# Mutating a nanobody against precorrin-2 dehydrogenase

The target is precorrin-2 dehydrogenase from Gammaproteobacteria, possibly a single domain of it.

Target sequence: MTALYPLALKLTHKKVLIVGAGKVALRKLTGLLDTGAEITVVSPEILPEIQKITQIKIIERPFESEDVKGFHIIYAATNQPAVNDSVAQNIEDWQWFDDTANPQTSSFYTPAVVRVDGLVVAISTENKDPVRAKSVKQKLTDFLLGSIKS

Starting nanobody, numbered sequentially like the target: EVQLVESGGGLVQPGGSLRLSCAASGRTSIIYLMAWFRQAPGQEREFVAGIFARGGTTLYADSVRGRFTNSRDNSKNTLYLQMNSLRAEDTAVYYCAALPVSPDFTLDSDGLYLYWGQGTLVTVSS

Computed backbone of the complex, before any changes:
Amino acid sequence: MTALYPLALKLTHKKVLIVGAGKVALRKLTGLLDTGAEITVVSPEILPEIQKITQIKIIERPFESEDVKGFHIIYAATNQPAVNDSVAQNIEDWQWFDDTANPQTSSFYTPAVVRVDGLVVAISTENKDPVRAKSVKQKLTDFLLGSIKS
Amino acid sequence: EVQLVESGGGLVQPGGSLRLSCAASGRTSIIYLMAWFRQAPGQEREFVAGIFARGGTTLYADSVRGRFTNSRDNSKNTLYLQMNSLRAEDTAVYYCAALPVSPDFTLDSDGLYLYWGQGTLVTVSS
């Protein structure tokens, strides 16, 4: 696997599709809510925590192949591999795609990210050790929160 | 360090309206998410409404959706909760809370919030 290139993207007015509305989808959605992205979630079942969020478009039905059209970024975030594979089969080359359950089909990954003390902190093991990335994120978060309390 | 002060609580009849305010002071630029929670006697504190400091995305508990509107005036660092169509079950002490770090996936847990106001009592009674 070649090296990953880290970026900070301006997502204002960019269209983001999230296929799925469980815990994986919620984690992706939460990271996008303050970016100005135009977010659409499509799933037959919508987690109550997602229902609480305004200013996103929710389509409460199964994914359809036409749903990917016009989106800049697409997440396959269901617990059903067949649905995730269907999303992957309909992606065009110019669209950025992430399937956390099948990283070999992804064209980008989201690192462990926290926003604290005016910083955006992103930690990546290039998908080699996600447990370590999560652990380091927690330690850095605790350290930075400690500095704003003192 | 952030200080939060709620105001606007009081006695109101069922079906009435009330507007709560939360003035934030201190290092307010570190605030990522602000929220209202409420606690009735003998009950656990529950999430009411939230708003992101940037972008203005809002969240509502099912019990208040359509009746309450959360908003923020960034120039005054003030969070508002407009409460309409009030019911007896809305009676509670209302707390303003602030989160200085991005949450992972749980947005409505009171354990995430570091800064809290003292609370303002809302009583809905005929």
């Amino acid at each position: 696997m070649t090296a990953l290139y880290p970026l900070a993207l301006k997502l204002t007015h960019k269209k983001v599709l999230i296929v799925g509305a469980g815990k994986v989808a919620l984690r992706k959605l939460t990271g996008l809510l303050d970016t100005g992205a135009e977010i659409t979630v499509v799933s037959p079942e919508i987690l109550p925590e997602i229902q609480k969020i305004t200013q996103i478009k929710i389509i409460e039905r199964p994914f359809e192949s036409e749903d990917v059209k016009g989106f800049h970024i697409i997440y396959a975030a269901t617990n059903q591999p067949a649905v995730n594979d269907s999303v992957a089969q309909n992606i065009e080359d110019w669209q950025w795609f992430d399937d956390t359950a099948n990283p070999q089909t992804s064209s980008f990954y989201t690192p462990a990210v926290v926003r604290v003390d005016g910083l955006v902190v992103a930690i990546s093991t290039e998908n080699k050790d996600p447990v370590r990335a999560k652990s380091v994120k927690q330690k850095l978060t605790d350290f930075l929160l400690g500095s704003i309390k003192s | 360090e952030v200080q939060l002060v709620e105001s606007g609580g009081g006695l109101v009849q069922p079906g009435g309206s009330l507007r709560l305010s939360c003035a934030a002071s201190g290092r307010t630029s570190i605030i990522y998410l602000m929220a209202w929670f409420r606690q009735a006697p003998g009950q656990e504190r529950e999430f009411v409404a939230g708003i992101f400091a940037r972008g203005g995305t809002t969240l509502y508990a099912d019990s208040v959706r359509g009746r309450f509107t959360n908003s923020r005036d960034n120039s005054k660092n003030t969070l508002y909760l407009q409460m309409n169509s009030l019911r007896a079950e809305d009676t509670a002490v209302y707390y303003c809370a602030a989160l200085p770090v991005s949450p992972d996936f749980t947005l409505d847990s009171d354990g995430l919030y570091l800064y809290w106001g003292q609370g303002t009592l809302v009583t809905v009674s005929s």

Every structure and binding outcome here comes from computation rather than experiment.

## G55S

The binder's Gly55, in CDR2, has no lasting contact with the target. Is predicted binding enhanced by the G55S mutant?

Yes, it is enhanced, and this mutant becomes the incumbent, the design to beat. Ser55 hydrogen-bonds to the backbone of target Leu33 and engages target Asp34 through both side chain and backbone. A small hydroxyl probably suits this spot because it reaches nearby polar groups without crowding them.

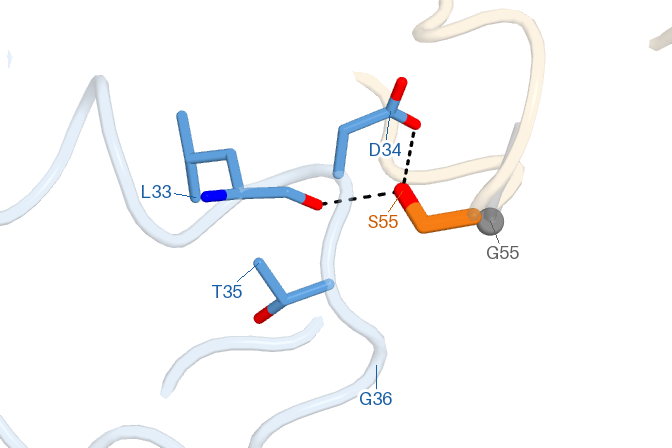
G55S beside target Leu33, Asp34, Thr35 and Gly36, with the old side chain gray, the new one orange and target residues blue. Throughout, dashed lines are the polar contacts of just the one model drawn; the text follows the consensus of the predictions, so the two can differ.

## T57V and T106Y

Thr57 in CDR2 rests against target Leu33 and hydrogen-bonds to its backbone, while Thr106 in CDR3 has no steady partner. Can a mutant with T57V and T106Y out-bind the incumbent in the model?

Yes, it can, and both mutations carry forward. Val57 gives up the hydrogen bond but keeps the nonpolar contact, and Tyr106 only grazes target Lys23 and Glu49. The backbone of binder Asp104 gains a hydrogen bond to target Thr30. These modest changes do not clearly explain the gain, and neither mutation can take sole credit.

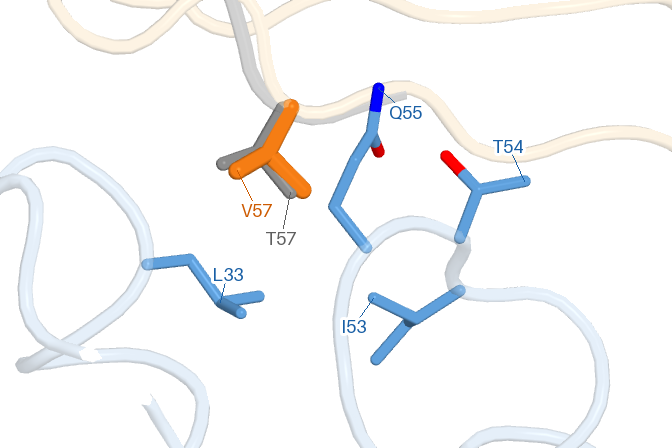
T57V with target Leu33, Ile53, Thr54 and Gln55.

## D104G and F105S

In CDR3, Asp104 forms a salt bridge with target Lys137 and a backbone hydrogen bond to target Thr30. Phe105 lies against target Leu26 and Arg27. If the incumbent acquires D104G and F105S, which way does predicted binding move?

Downward, most likely, so the incumbent stays. Gly104 merely brushes Thr30, and Ser105 retains only Leu26, although binder Tyr106 settles against target Leu26 and Glu49. Losing the charge pair is a plausible cause, but the mutations are not tested apart.

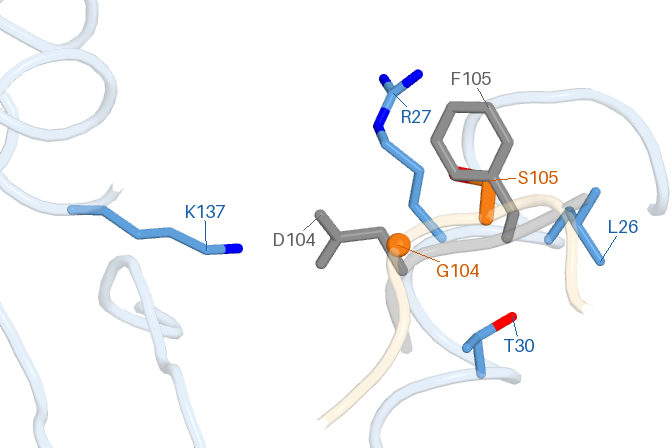
D104G and F105S with target Leu26, Arg27, Thr30 and Lys137.

## F52L

Phe52 in CDR2 covers target Leu33 and Asp34. Is computed binding enhanced by F52L?

No, it is diminished, and Phe52 stays. Leu52 reaches only Leu33, and binder Val57 loses its hold on that residue, though binder Tyr32 picks up Asp34. Leucine is still hydrophobic, but it probably fills this space less well than a broad, flat ring.

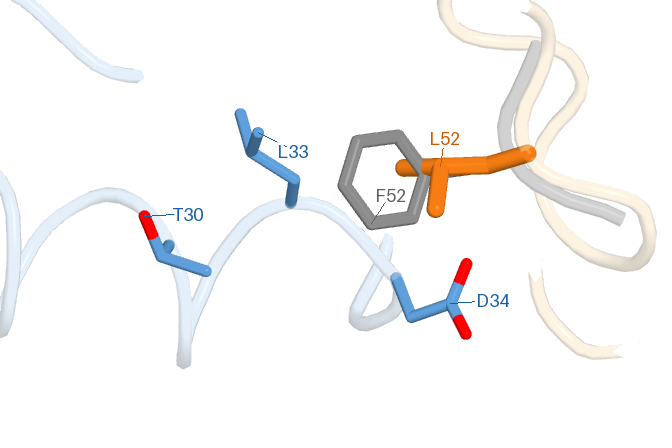
F52L with target Thr30, Leu33 and Asp34.

## F105G

The ring of CDR3's Phe105 leans on target Leu26 and Arg27. Can the F105G mutant out-bind the incumbent in the prediction?

No, it ties, and is not adopted. The Gly105 backbone takes over the hydrogen bond to target Thr30 from binder Asp104, and binder Tyr106 moves against target Leu26 and Glu49. These gains may offset the missing ring. Binder Asp108, however, now sits near Glu49, bringing like charges together.

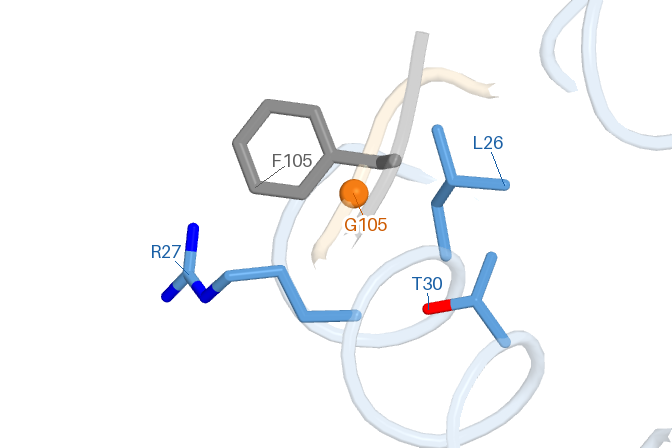
F105G with target Leu26, Arg27 and Thr30.

## T58S and L59N

Thr58 in CDR2 pairs backbone to backbone with target Thr54 and makes further hydrogen bonds to Thr54 and Gln55. Its neighbor Leu59 nestles against target Lys52 and Ile53. Where does modelled binding go if the incumbent takes on T58S and L59N?

Sharply downward, and both are dropped. Ser58 keeps the backbone pairing but loses the side-chain bond to Thr54 and the link to Gln55. Asn59 scarcely reaches Leu59's partners. Binder Arg65, Asp104 and Leu107 also lose contacts. This stretch seems to need nonpolar bulk alongside its hydrogen bonds, though the blame cannot be divided.

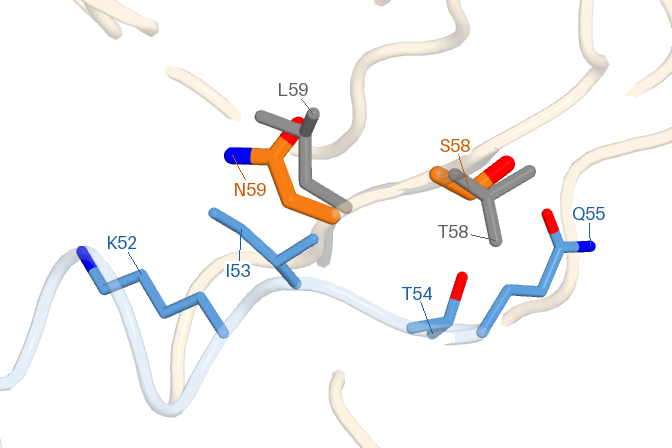
T58S and L59N with target Lys52, Ile53, Thr54 and Gln55.

## S55R and V101I

Ser55 in CDR2 hydrogen-bonds to target Leu33 and Asp34, and Val101 in CDR3 touches target Val116. Is predicted binding enhanced by S55R with V101I?

No, it is diminished, and the incumbent holds. Arg55 reaches target Thr12 and Gly36 but keeps only the backbone bond and packing at Asp34, forming no salt bridge. It loses the bond to Leu33, and binder Arg54 loses its backbone bond to Asp34. Ile101 shifts to target Val114 and Thr141. Either larger side chain may be disturbing a close fit.

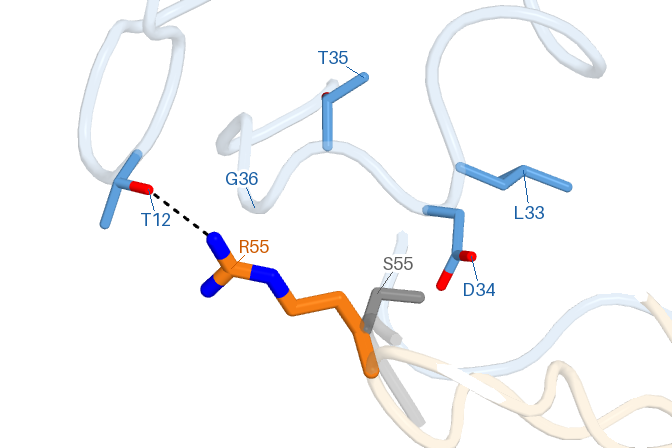
S55R with target Thr12, Leu33, Asp34, Thr35 and Gly36.

## V57P and S102D

Val57 in CDR2 contacts target Leu33. Ser102 in CDR3 holds the backbone of target Arg115, on a strand, through both its own backbone and its hydroxyl. Can a mutant with V57P and S102D out-bind the incumbent computationally?

No, it falls far short and is discarded. The model finds no reliable placement, so there are no contacts to interpret. Proline could distort CDR2, and aspartate cannot donate a hydrogen bond as serine's hydroxyl does, but both explanations are conjecture.

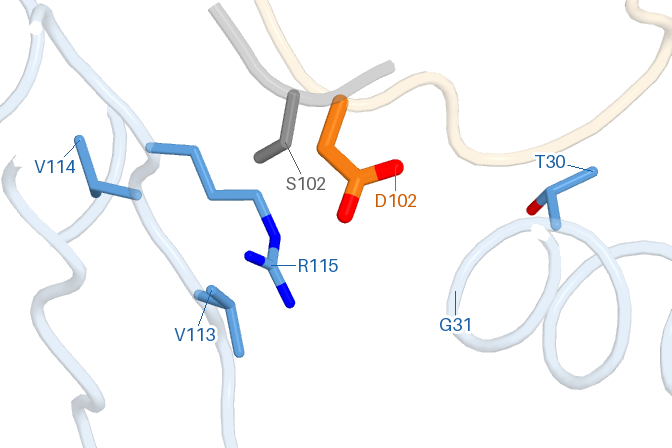
S102D with target Thr30, Gly31, Val113, Val114 and Arg115.

## F105G and D108T

In CDR3, Phe105 contacts target Leu26 and Arg27, and Asp108 forms a salt bridge with target Lys52. If the incumbent acquires F105G and D108T, which way does predicted binding move?

Upward, most likely, and this mutant becomes the incumbent. Gly105 again bonds to target Thr30, with binder Tyr106 against target Leu26 and Glu49. Thr108 rests on Lys52 without a salt bridge. Because F105G alone ties, D108T appears to supply the gain when glycine is present. A neutral threonine probably relieves the repulsion from Glu49 while staying in touch with the lysine.

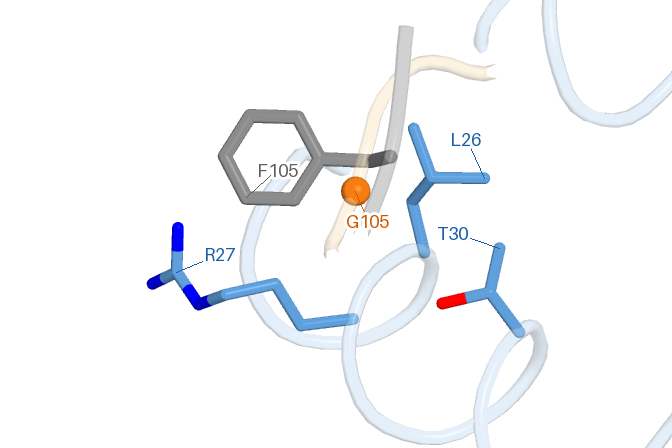
F105G with target Leu26, Arg27 and Thr30.

## P103L and G105N

Pro103 in CDR3 only skims target Thr30, while the Gly105 backbone hydrogen-bonds to it. Is modelled binding enhanced by P103L with G105N?

No, it is diminished, and neither is kept. Both new residues make just glancing contact with Thr30. The hydrogen bond disappears and binder Tyr106 leaves target Leu26, though binder Asp104 gains contact with target Arg27. The loop's shape may depend on proline's rigidity, glycine's freedom to turn, or both.

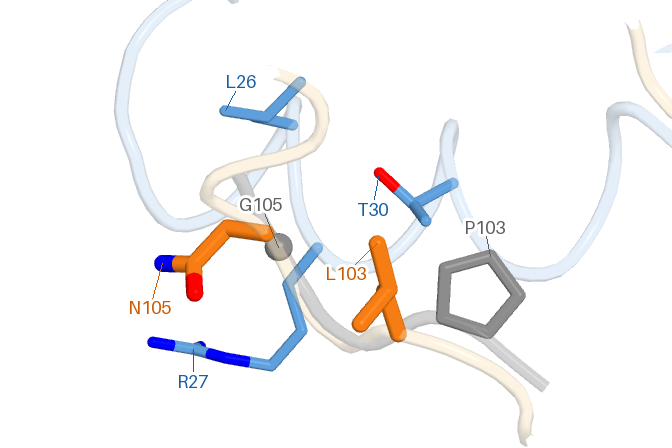
P103L and G105N with target Leu26, Arg27 and Thr30.

## Y106T and L114I

In CDR3, Tyr106 lies against target Leu26 and Glu49, and Leu114 against target Lys149. Can a mutant with Y106T and L114I out-bind the incumbent in the model?

No, it falls well short, and the incumbent remains. No trustworthy complex emerges. With Phe105 gone, the binder may rely on Tyr106 to cover Leu26, a job for which threonine is probably too short. An effect of L114I cannot be excluded.

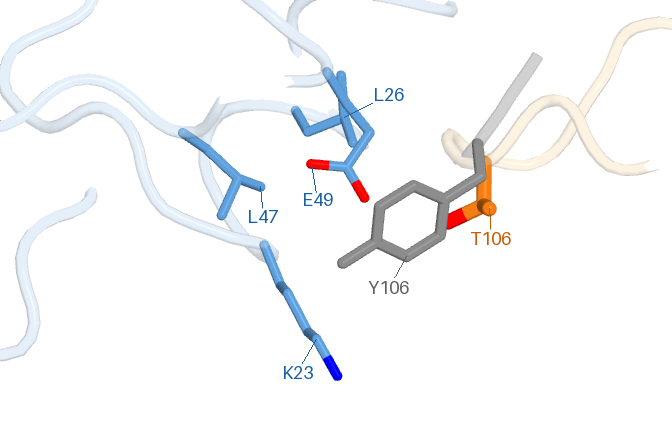
Y106T with target Lys23, Leu26, Leu47 and Glu49.

## R27E and L114Q

The binder's Arg27, in CDR1, forms a salt bridge with target Asp117, and Leu114 in CDR3 touches target Lys149. Which direction does computed binding take with R27E and L114Q?

Steeply downward, so both are rejected. The mutant cannot be placed with confidence. In the incumbent's arrangement, Glu27 would face Asp117 and turn attraction into repulsion. That is a plausible cause, though the polar Gln114 may contribute.

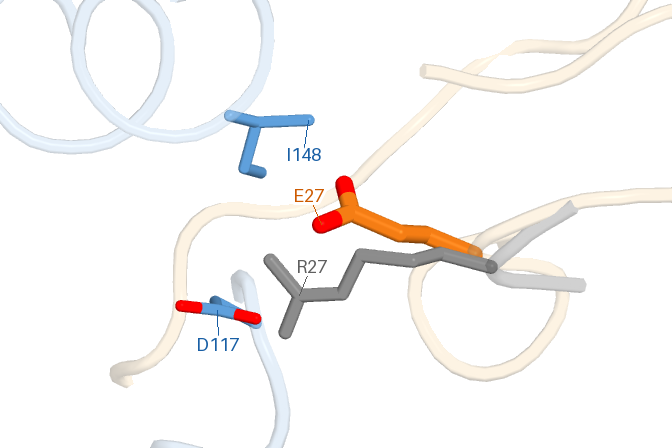
R27E overlaid on the incumbent's pose, with target Asp117 and Ile148.

## F52Y and G105P

Phe52 in CDR2 covers target Leu33 and Asp34, and Gly105 in CDR3 bonds through its backbone to target Thr30. Is predicted binding enhanced by F52Y with G105P?

No, it is greatly diminished, and the incumbent stands. Tyr52 keeps the same partners, while Pro105 touches target Leu26 and Arg27 but loses the hydrogen bond. Binder Asp104 loses its salt bridge to target Lys137, Leu107 leaves target Thr30, and Leu59 leaves target Lys52. Proline lacks a backbone NH and may reshape CDR3, but tyrosine's added hydroxyl is not cleared of blame.

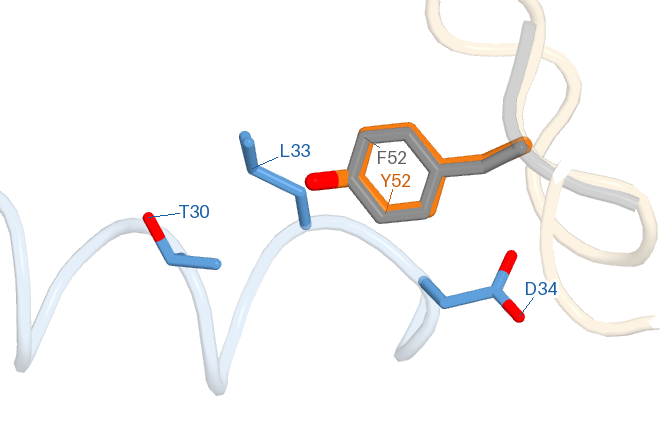
F52Y with target Thr30, Leu33 and Asp34.

## F52I and S55E

Phe52 and Ser55, both in CDR2, grip target Leu33 and Asp34 through packing and hydrogen bonds. Can a mutant with F52I and S55E out-bind the incumbent in the prediction?

No, it trails far behind and is set aside. The binder shifts position, and neither new residue keeps a stable contact. Binder Tyr32 loses target Arg115, and binder Arg54 loses its bond to Asp34. Removing the ring while bringing a negative charge toward Asp34 probably undoes this anchor.

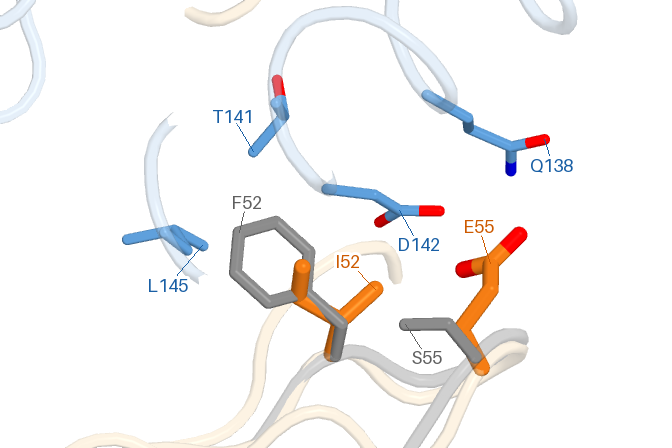
F52I and S55E, with the incumbent overlaid on the mutant's pose, near target Gln138, Thr141, Asp142 and Leu145.

## V57S and Y115V

Val57 in CDR2 now only brushes target Leu33, Ile53, Thr54 and Gln55. The binder's Tyr115, in CDR3, lightly touches target Ile148. If the incumbent acquires V57S and Y115V, where does predicted binding go?

Far downward, and neither mutation survives. The model settles on no dependable binding arrangement. Such light contacts do not explain so large a loss; one or both residues may instead support the nanobody's own loops.

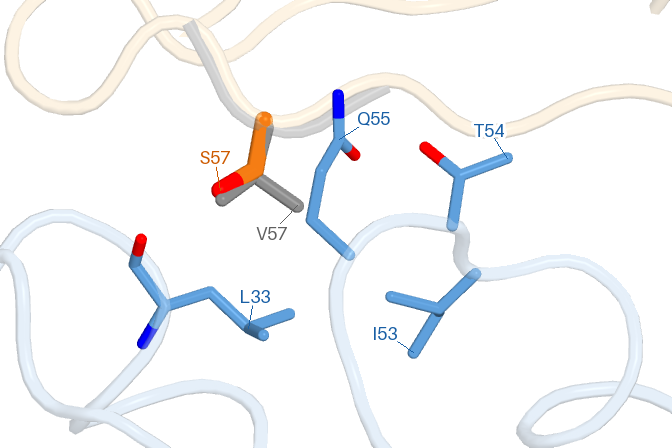
V57S overlaid on the incumbent's pose, with target Leu33, Ile53, Thr54 and Gln55.

## R54K and G56Y

Arg54 in CDR2 lies against target Asp34 and bonds to it through the backbone, while sitting near the like-charged target Arg115. Gly56 just grazes target Gln55. Is computed binding enhanced by R54K with G56Y?

No, it is strongly diminished, leaving the incumbent in place. No convincing complex is found. Lysine preserves the positive charge, so a bulky tyrosine in place of glycine is the more obvious suspect, although neither mutation is tested alone.

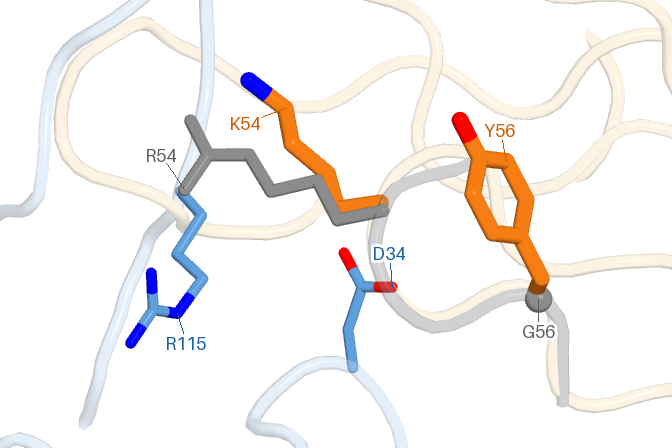
R54K and G56Y overlaid on the incumbent's pose, with target Asp34 and Arg115.

## L114H

Leu114 in CDR3 rests against Lys149 on the target's C-terminal helix. Can the L114H mutant out-bind the incumbent in the model?

No, it ties, and Leu114 is retained. His114 makes only faint contact with target Leu145, while binder Val101 gains target Thr141. The Lys149 contact thus seems dispensable. This hints that Y106T and R27E drive the earlier losses, though isoleucine and glutamine need not behave like histidine.

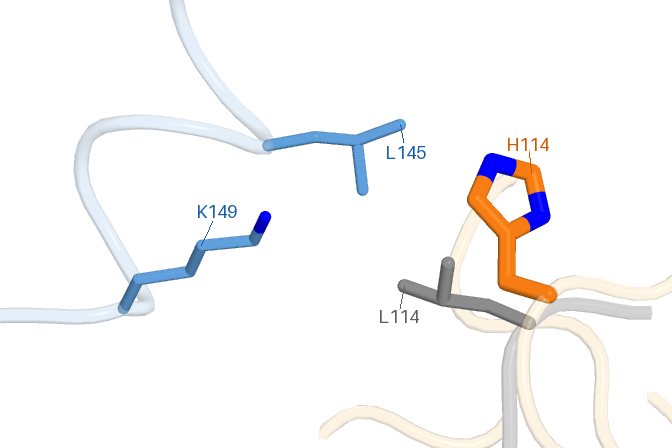
L114H with target Leu145 and Lys149.

## V101I

Val101 in CDR3 sits against the hydrophobic target residues Val116 and Leu145. Which way does predicted binding move if the incumbent acquires V101I?

Steeply downward, so Val101 stays. Ile101 loses both partners and only skims target Thr30, while binder Tyr106 comes away from target Leu26 and Glu49. The site apparently has little room for even one extra carbon. This fits the earlier decline when V101I accompanies S55R, where the residue also leaves Val116.

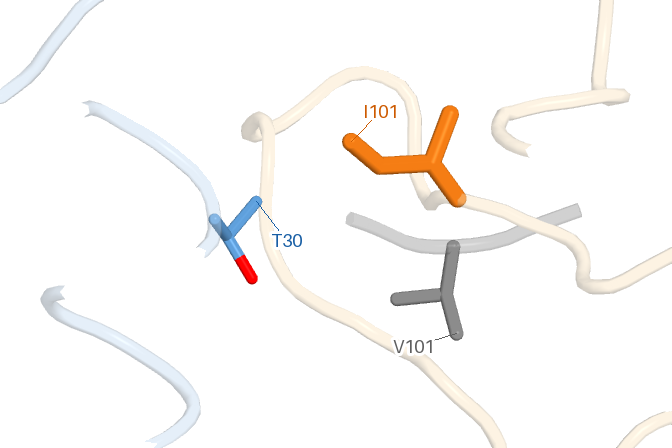
V101I near target Thr30, with the incumbent overlaid on the mutant's pose.

## The resulting design

The best design overall carries G55S, T57V, F105G, T106Y and D108T. It is predicted to bind far better than the starting nanobody, with a confidently modelled interface.

Final sequence: EVQLVESGGGLVQPGGSLRLSCAASGRTSIIYLMAWFRQAPGQEREFVAGIFARSGVTLYADSVRGRFTNSRDNSKNTLYLQMNSLRAEDTAVYYCAALPVSPDGYLTSDGLYLYWGQGTLVTVSS

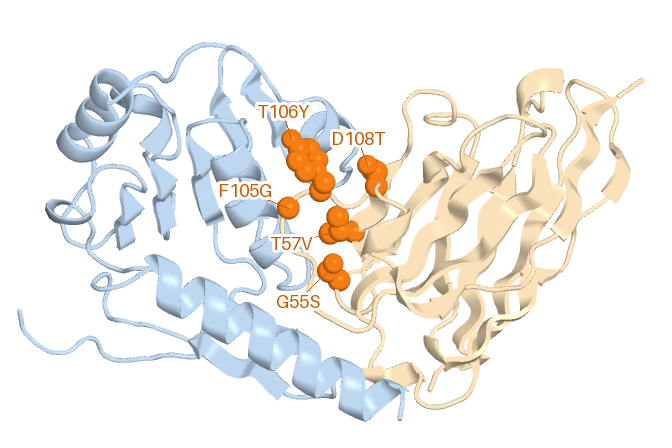
The whole final complex, with the target pale blue, the binder pale orange and side chains that differ from the start as orange spheres.

## What this target wants

Around target Leu33 and Asp34, the predictions favor phenylalanine at binder position 52 and a small hydrogen-bonding serine at 55. Along target Lys52 to Gln55, they favor keeping binder Thr58 and the hydrophobic Leu59, next to the backbone pairing made by framework Tyr60.

In CDR3, they favor a compact valine at 101 against target Val116 and Leu145, and serine at 102 bonding to the target Arg115 backbone. Glycine at 105 bonds to target Thr30, accompanied by aromatic Tyr106 over target Leu26 and neutral Thr108 near target Glu49 and Lys52. The favored designs also keep the salt bridges from binder Arg27 to target Asp117 and from binder Asp104 to target Lys137. Position 114 tolerates at least histidine.

The predictions disfavor leucine at 52 and isoleucine at 101. With less certainty, since the evidence comes from paired mutations, they also argue against acidic side chains facing target Asp34, Glu49 or Asp117, bulk at 55 or 56, and proline at 57 or 105.